Researcher: The target is a SnoaL-like domain-containing protein from Betaproteobacteria.

Target sequence: MKRIPTQTEWQALLDWYQTLTPDTLPDIGRYYAEEARFKDPFNDARGVARIQAVFRHMFQTLEHPRFTVIHALRDGDQAFITWDFHFLYAGRQMSIHGGSHLQFDADGKITLHRDYWDAAEELFEKIPLFGLPVAWLRKKLRVV

Starting binder: ETDDEIFIREAGRTIDIIAGLKKLLKNEGLSDEQRDNLEWFLKFFTDILKSQIAIQEEAKAAEQ

Modelled complex:
Amino acid sequence: MKRIPTQTEWQALLDWYQTLTPDTLPDIGRYYAEEARFKDPFNDARGVARIQAVFRHMFQTLEHPRFTVIHALRDGDQAFITWDFHFLYAGRQMSIHGGSHLQFDADGKITLHRDYWDAAEELFEKIPLFGLPVAWLRKKLRVV
Amino acid sequence: ETDDEIFIREAGRTIDIIAGLKKLLKNEGLSDEQRDNLEWFLKFFTDILKSQIAIQEEAKAAEQ
Repeated sequence: MKRIPTQTEWQALLDWYQTLTPDTLPDIGRYYAEEARFKDPFNDARGVARIQAVFRHMFQTLEHPRFTVIHALRDGDQAFITWDFHFLYAGRQMSIHGGSHLQFDADGKITLHRDYWDAAEELFEKIPLFGLPVAWLRKKLRVV
Repeated sequence: ETDDEIFIREAGRTIDIIAGLKKLLKNEGLSDEQRDNLEWFLKFFTDILKSQIAIQEEAKAAEQ
């Protein structure tokens, strides 16, 4: 039996995402089930400890990573949020637009967190010489 | 699917991207700007691979 997060719990989660730091990351167990799964274009992590490590390494690699939630929608034990992810890396300011599908368990904790962002558009097509073939190949793979 | 199989798949994709970037960097026709951009992306994906490896090693240490 799955429970929807209360409005207070929901707002706390969104605030935690938008203000996330290495010091607040250890609070992840308040929001994620022990067996939760996180997926994005580069990661597929099972278990809260592994998810925490993914976020920890993000802070170790990127300068000033910050999420800004744009839209947050809930439907029962499901949610979808859209966001901008901003960071500095090797002297360049980056911005990635994406969204997250969240599912919750009976305790109101996240069991699934799947990030959707277009790695081809946001990263690969920006690589010199590489990006045009990637765009063309992506179109061909959709046909197959 | 096991955590080891997931790691092999995801790290494998990152390794392939890095190899592709290194191949492009051997192109003699690159402008200075193109070379700089390729090196930026090479560093970026190399750091992603390092993170993927570190996460896997941390998880295996915790399981023992």

Every structure and binding outcome here is computed, not measured.

The first round replaces binder Asp3 to Glu and Glu58 to His. Asp3 forms salt bridges with target Arg46 and Arg50, while Glu58 pairs with target Arg56 and hydrogen-bonds to His57. Is this a predicted upgrade?

Modeller: No, it's a large predicted downgrade, so the starting design remains the current lead. Glu3 keeps both bridges, but His58 only grazes the target. The lost charge pair is the likelier cause.

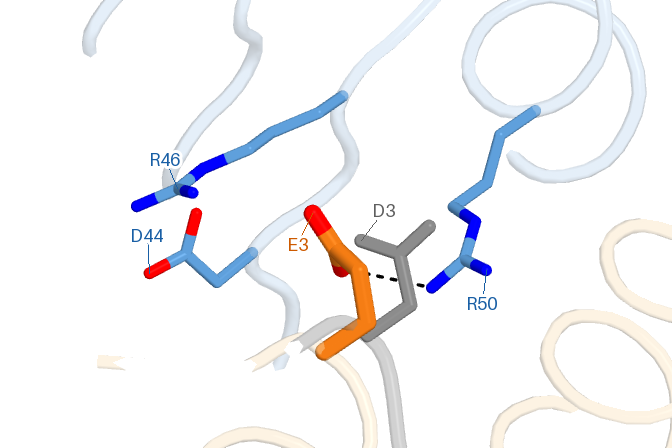
Asp3 to Glu near target Arg46 and Arg50, with the old side chain gray, the new one orange and target residues blue. Throughout, dashed lines are the polar contacts of just the one model drawn; the text counts only contacts that most of the models share.

Researcher: Next come Phe45 to Trp and Ser51 to Asn. Phe45 rests on target Phe42 and Phe124, and Ser51 on His57. Does the variant lose predicted affinity?

Modeller: No, it gains predicted affinity and becomes the current lead. Trp45 keeps target Phe42 but leaves Phe124, and Asn51 adds a hydrogen bond to Thr61. The larger ring or the longer polar reach may help, though the binder's first helix loses some hydrophobic contacts.

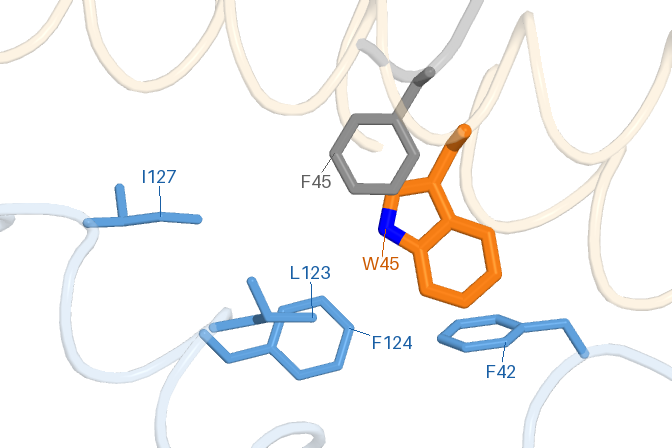
Phe45 to Trp near target Phe42 and Phe124.

Researcher: Now Lys43 to Pro and Gln56 to Leu. Lys43 lies against target Tyr89 and hydrogen-bonds to it, and Gln56 bonds to Arg50. Does modelled binding improve on the current lead?

Modeller: No, modelled binding declines sharply, and no reliable complex emerges. Proline probably disrupts the binder's second helix, and leucine's side chain cannot hydrogen-bond.

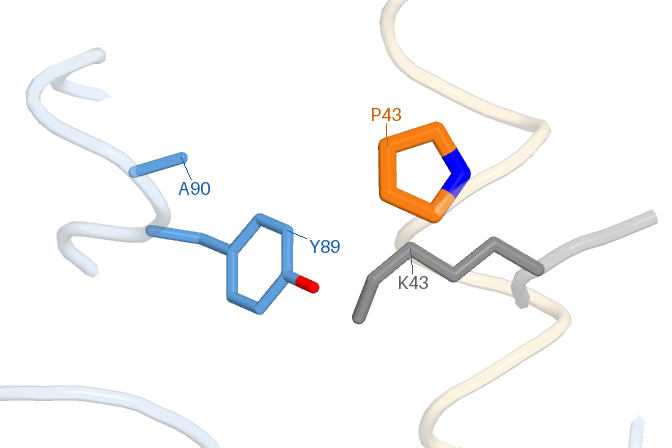
Lys43 to Pro near target Tyr89 and Ala90.

Researcher: Leu24 has no consistent partner, while Phe41 touches target Leu123 and Ile127. Do Leu24 to Met and Phe41 to Leu bring a predicted gain?

Modeller: No, predicted affinity is about unchanged, so neither is kept. Met24 reaches target Leu132 and Trp136, and Leu41 meets Phe124, Ile127 and Leu129. One hydrophobic arrangement seems to substitute for another.

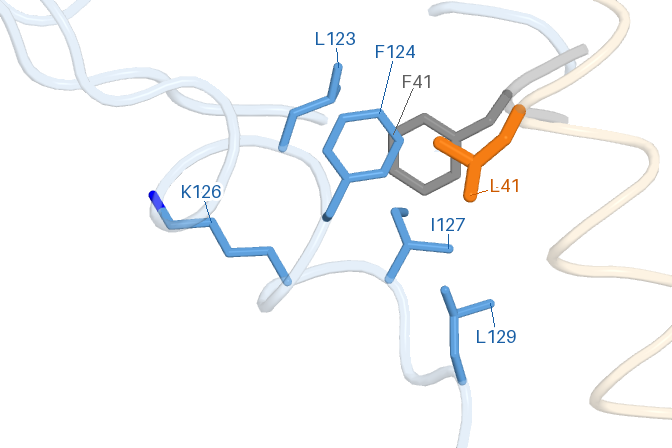
Phe41 to Leu near target Leu123, Phe124, Ile127 and Leu129.

Researcher: Glu10 sits against target Asp44, and Gln56 bonds to Arg50. Are Glu10 to Leu and Gln56 to His a predicted upgrade?

Modeller: Yes, they're a predicted upgrade, and both join the current lead. Leu10 lies on target Asn43 and Asp44, His56 keeps the Arg50 bond, and binder Arg13 gains a bond to the target's Pro41 backbone. Removing repulsion between two acids plausibly helps, though neither replacement appears alone.

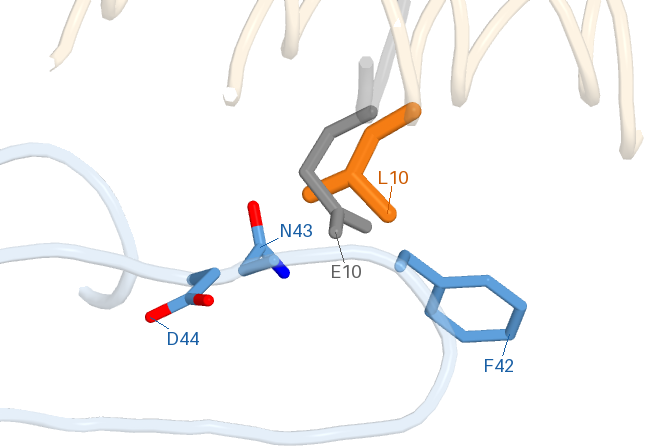
Glu10 to Leu near target Asn43 and Asp44.

Researcher: Glu1 is also near target Asp44, and Glu58 pairs with Arg56. Do Glu1 to Trp and Glu58 to Arg lose predicted affinity?

Modeller: Yes, much of it, and the binder's placement becomes uncertain. Arg58 would put a positive charge beside target Arg56, a likely source of repulsion.

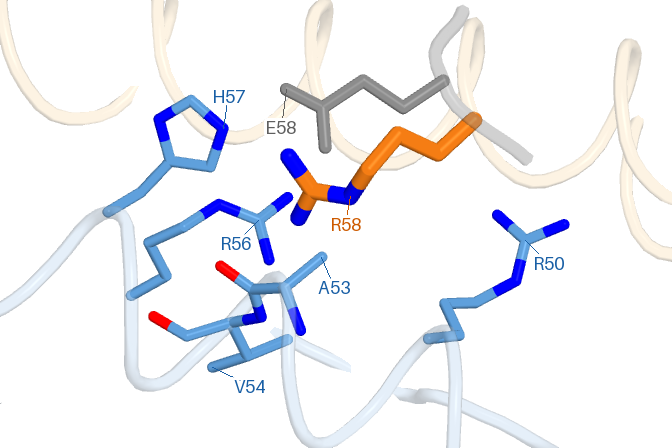
Glu58 to Arg, laid onto the earlier design's pose, near target Arg56 and His57.

Researcher: Take Trp40 to Phe and Lys43 to Ser. Both old residues touch and hydrogen-bond to target Tyr89, and Trp40 also covers Ala90, Arg92, Met94 and Ile127. Does modelled binding improve?

Modeller: No, modelled binding falls steeply. Phe40 loses target Ile127 and, lacking the indole NH, the bond to Tyr89's backbone. Ser43 keeps its bonds but no longer lies against Tyr89. Both probably enclose that tyrosine less well.

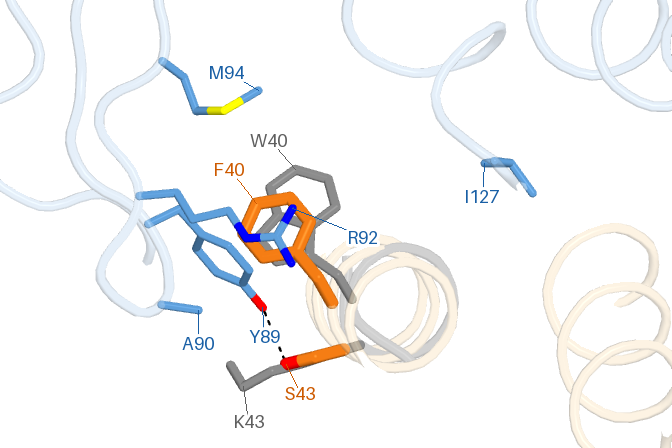
Trp40 to Phe and Lys43 to Ser near target Tyr89, Arg92 and Ile127.

Researcher: Gly20 grazes target Trp136, and Trp45 now spans Phe42 and Leu141. Do Gly20 to Ala and Trp45 to Phe bring a predicted gain?

Modeller: No, they greatly reduce predicted affinity. Ala20 meets target Phe130, and Phe45 trades Leu141 for Phe124. Binder Asp16 and Ile17 lose target Lys140 and Leu137 respectively, suggesting a shift against that helix.

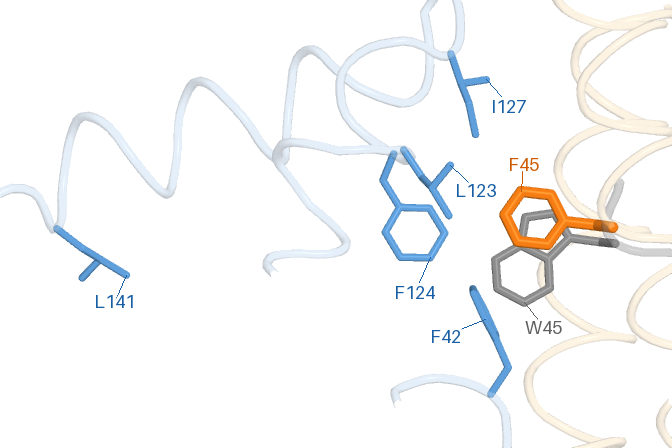
Trp45 to Phe near target Phe42, Phe124 and Leu141.

Researcher: What about Trp45 to Phe with Asn51 to Ser? Trp45 has those same partners, and Asn51 touches target His57 and bonds to Thr61. Is that a predicted upgrade?

Modeller: No, it's a large predicted downgrade. Ser51 keeps both contacts, while Phe45 again leaves target Leu141, and the Lys140 and Leu137 contacts vanish again. The repetition suggests that the bulk of Trp45 matters.

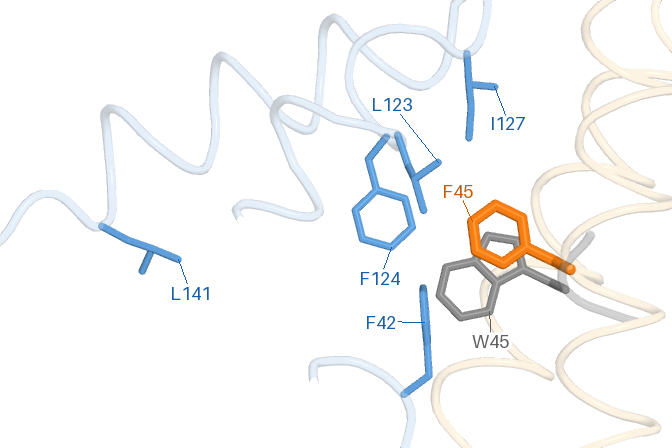
Trp45 to Phe near target Phe42, Phe124 and Leu141.

Researcher: Arg13 bonds to the target's Pro41 backbone. Asn37 bonds to target Arg92 and the Pro128 backbone, and touches Ile127. Do Arg13 to Asn and Asn37 to Gln lose predicted affinity?

Modeller: Yes, the predicted loss is large. Asn13 has no lasting contact, probably being too short. Gln37 keeps target Arg92 but moves its backbone bond to Lys126, so length may matter at both positions.

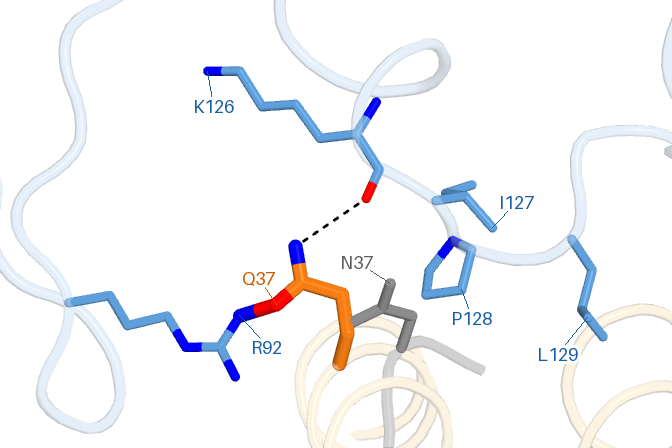
Asn37 to Gln near target Arg92, Lys126 and Pro128.

Researcher: Glu33 skims target Pro128, and Ile48 rests on Phe42. With Glu33 to Phe and Ile48 to Gln, does modelled binding improve?

Modeller: No, modelled binding declines greatly. Phe33 settles on target Pro128 and Gln48 still touches Phe42, but a polar amide probably suits that ring less than isoleucine does.

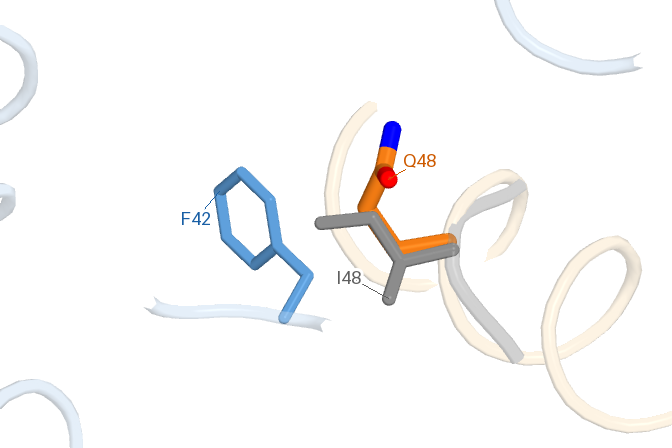
Ile48 to Gln beside target Phe42.

Researcher: Gln34 bonds to the target's Phe130 backbone and touches Leu132. Phe41 now contacts target Leu123, Phe124, Ile127 and Leu129. Do Gln34 to Leu and Phe41 to Ile bring a predicted gain?

Modeller: No, predicted affinity drops sharply. Leu34 loses the bond, and Ile41 keeps only target Phe124 and Ile127. Since leucine seemed tolerated at position 41, the cause may be isoleucine's shape or the lost bond.

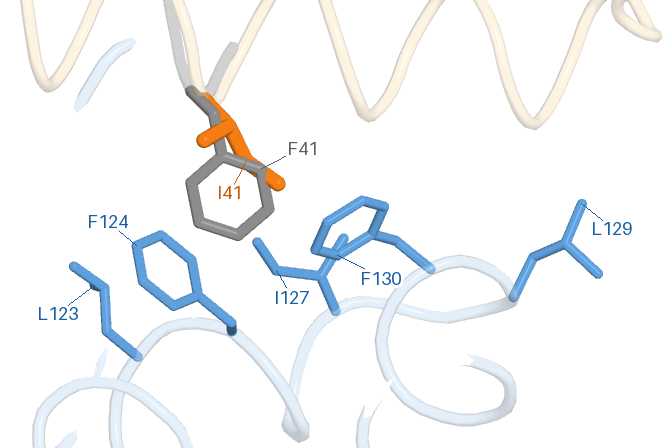
Phe41 to Ile near target Leu123, Phe124, Ile127 and Leu129.

Researcher: Glu1 neighbours target Asp44, and Asn51 contacts His57 and Thr61. Are Glu1 to Ser and Asn51 to Leu a predicted upgrade?

Modeller: No, they're a large predicted downgrade. Ser1 finds no stable partner. Leu51 keeps target His57 but cannot bond to Thr61, which may outweigh any relief of repulsion.

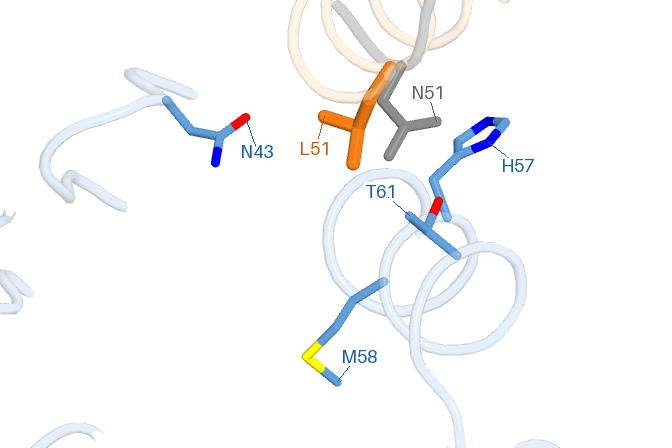
Asn51 to Leu near target His57 and Thr61.

Researcher: Consider Asn51 to Lys, at that same site, with Ala59 to Leu, where alanine brushes target Arg50. Is predicted affinity lost?

Modeller: Yes, predicted affinity falls a long way. Lys51 also misses target Thr61. Leu59 reaches Ala49 and Arg50, but binder His56 loses its Arg50 bond. Either missing bond could contribute.

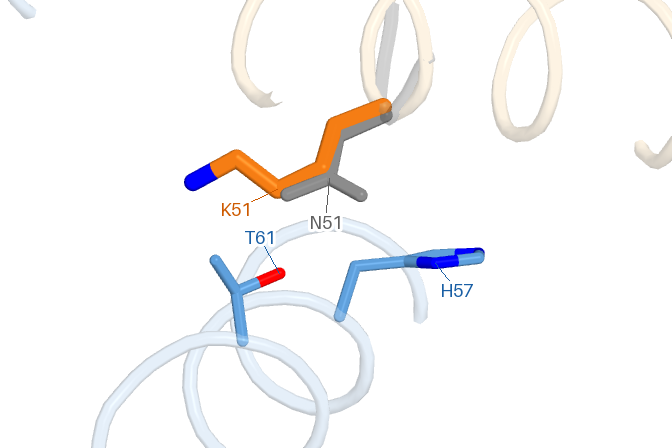
Asn51 to Lys near target His57 and Thr61.

Researcher: Leu38 touches target Leu129 and Leu132, and Ile55 covers Ala53, Val54 and His57. With Leu38 to Val and Ile55 to Asn, does modelled binding improve?

Modeller: No, modelled binding is far weaker. Val38 hardly reaches either leucine. Asn55 keeps its partners and adds a bond to target His57, but probably suits this partly nonpolar patch poorly.

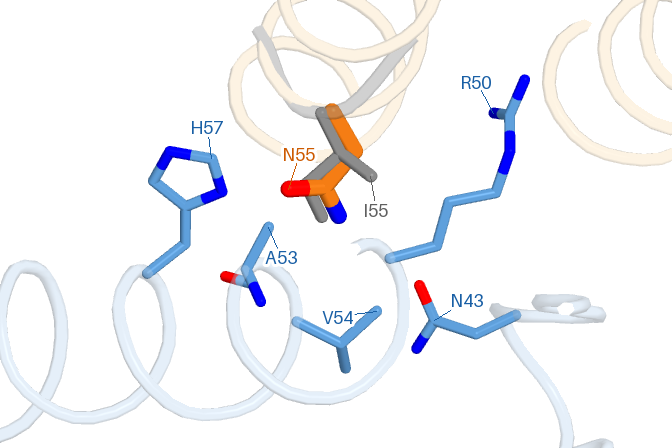
Ile55 to Asn near target Ala53, Val54 and His57.

Researcher: At the same two sites, do Leu38 to Met and Ile55 to Val bring a predicted gain?

Modeller: No, they reduce predicted affinity, though less severely. Met38 keeps only target Leu129, while Val55 retains its partners and adds Arg50. Preserving hydrophobic contact at both sites may soften the loss.

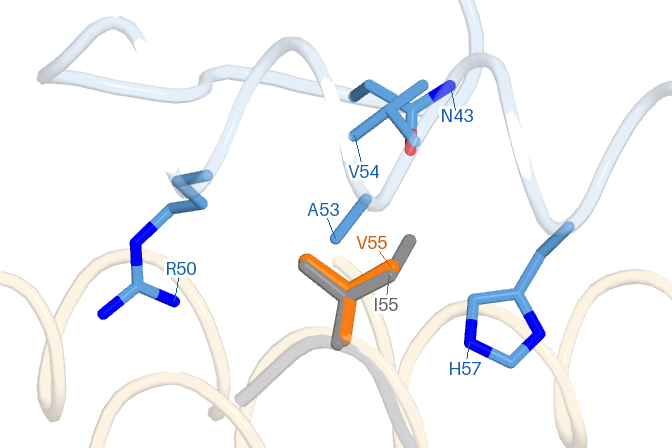
Ile55 to Val near target Arg50, Ala53, Val54 and His57.

Researcher: Now Ile55 to Val comes with Phe41 to Ala, at the ring that fills the target patch from Leu123 to Leu129. Is that a predicted upgrade?

Modeller: No, it's a large predicted downgrade. Val55 sits as in the previous round, but Ala41 only skims target Ile127. The emptied patch probably explains the steeper fall.

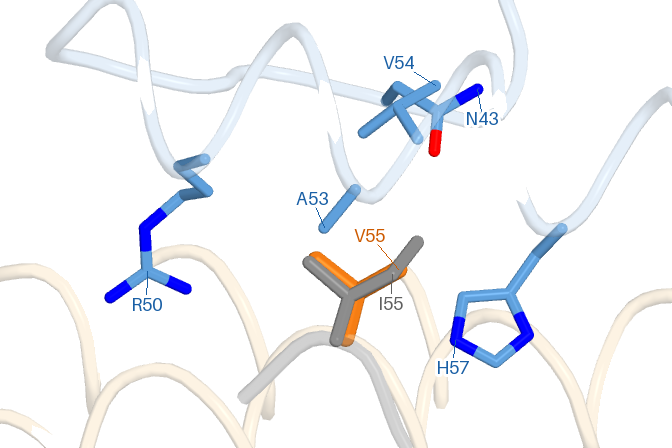
Ile55 to Val near target Arg50, Ala53, Val54 and His57.

Researcher: Ile6 lies on target Asp44, and Ala54 grazes His57. Do Ile6 to Met and Ala54 to Ile lose predicted affinity?

Modeller: Yes, the predicted loss is large. Met6 adds target Arg46 and Ile54 settles against His57, while binder Phe44 loses target Phe42. These contacts don't explain so big a drop.

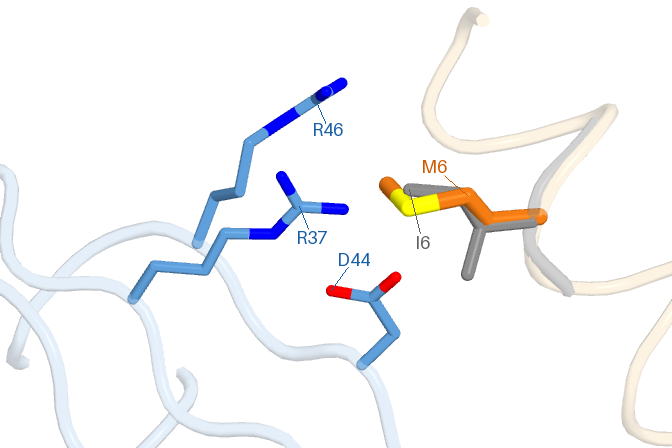
Ile6 to Met near target Asp44 and Arg46.

Researcher: Which design is best overall?

Modeller: The lead from round five, carrying Glu10 to Leu, Phe45 to Trp, Ser51 to Asn and Gln56 to His. It is predicted to bind far better than the start, with a confidently modelled interface.

Final binder: ETDDEIFIRLAGRTIDIIAGLKKLLKNEGLSDEQRDNLEWFLKFWTDILKNQIAIHEEAKAAEQ

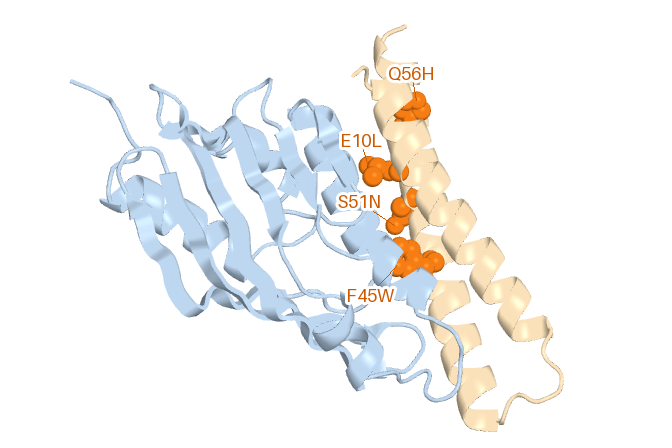
The whole final complex, with the target pale blue, the binder pale orange and side chains that differ from the start as orange spheres.

Researcher: What does this target want from a binder?

Modeller: The replacements come in pairs, so single positions are inferences. The predictions favor a hydrophobic core on the binder's second helix: Trp40 beside target Tyr89, Phe or perhaps Leu at 41 against Phe124 and Ile127, and Trp45 spanning Phe42 and Leu141. Binder Leu38, Ile48 and Ile55 extend that surface.

Around it, they favor polar side chains of the right length: Arg13, Gln34 and Asn37 reaching the target backbone, Lys43 along target Tyr89, Asn51 bonding to Thr61, and His56 to Arg50. They also favor an acid at binder position 58, facing target Arg56, and an uncharged residue at 10, beside target Asp44.

They disfavor proline within the helix, like charges facing each other, shrinking the core side chains or making them polar, and trading hydrogen bonds for bulk.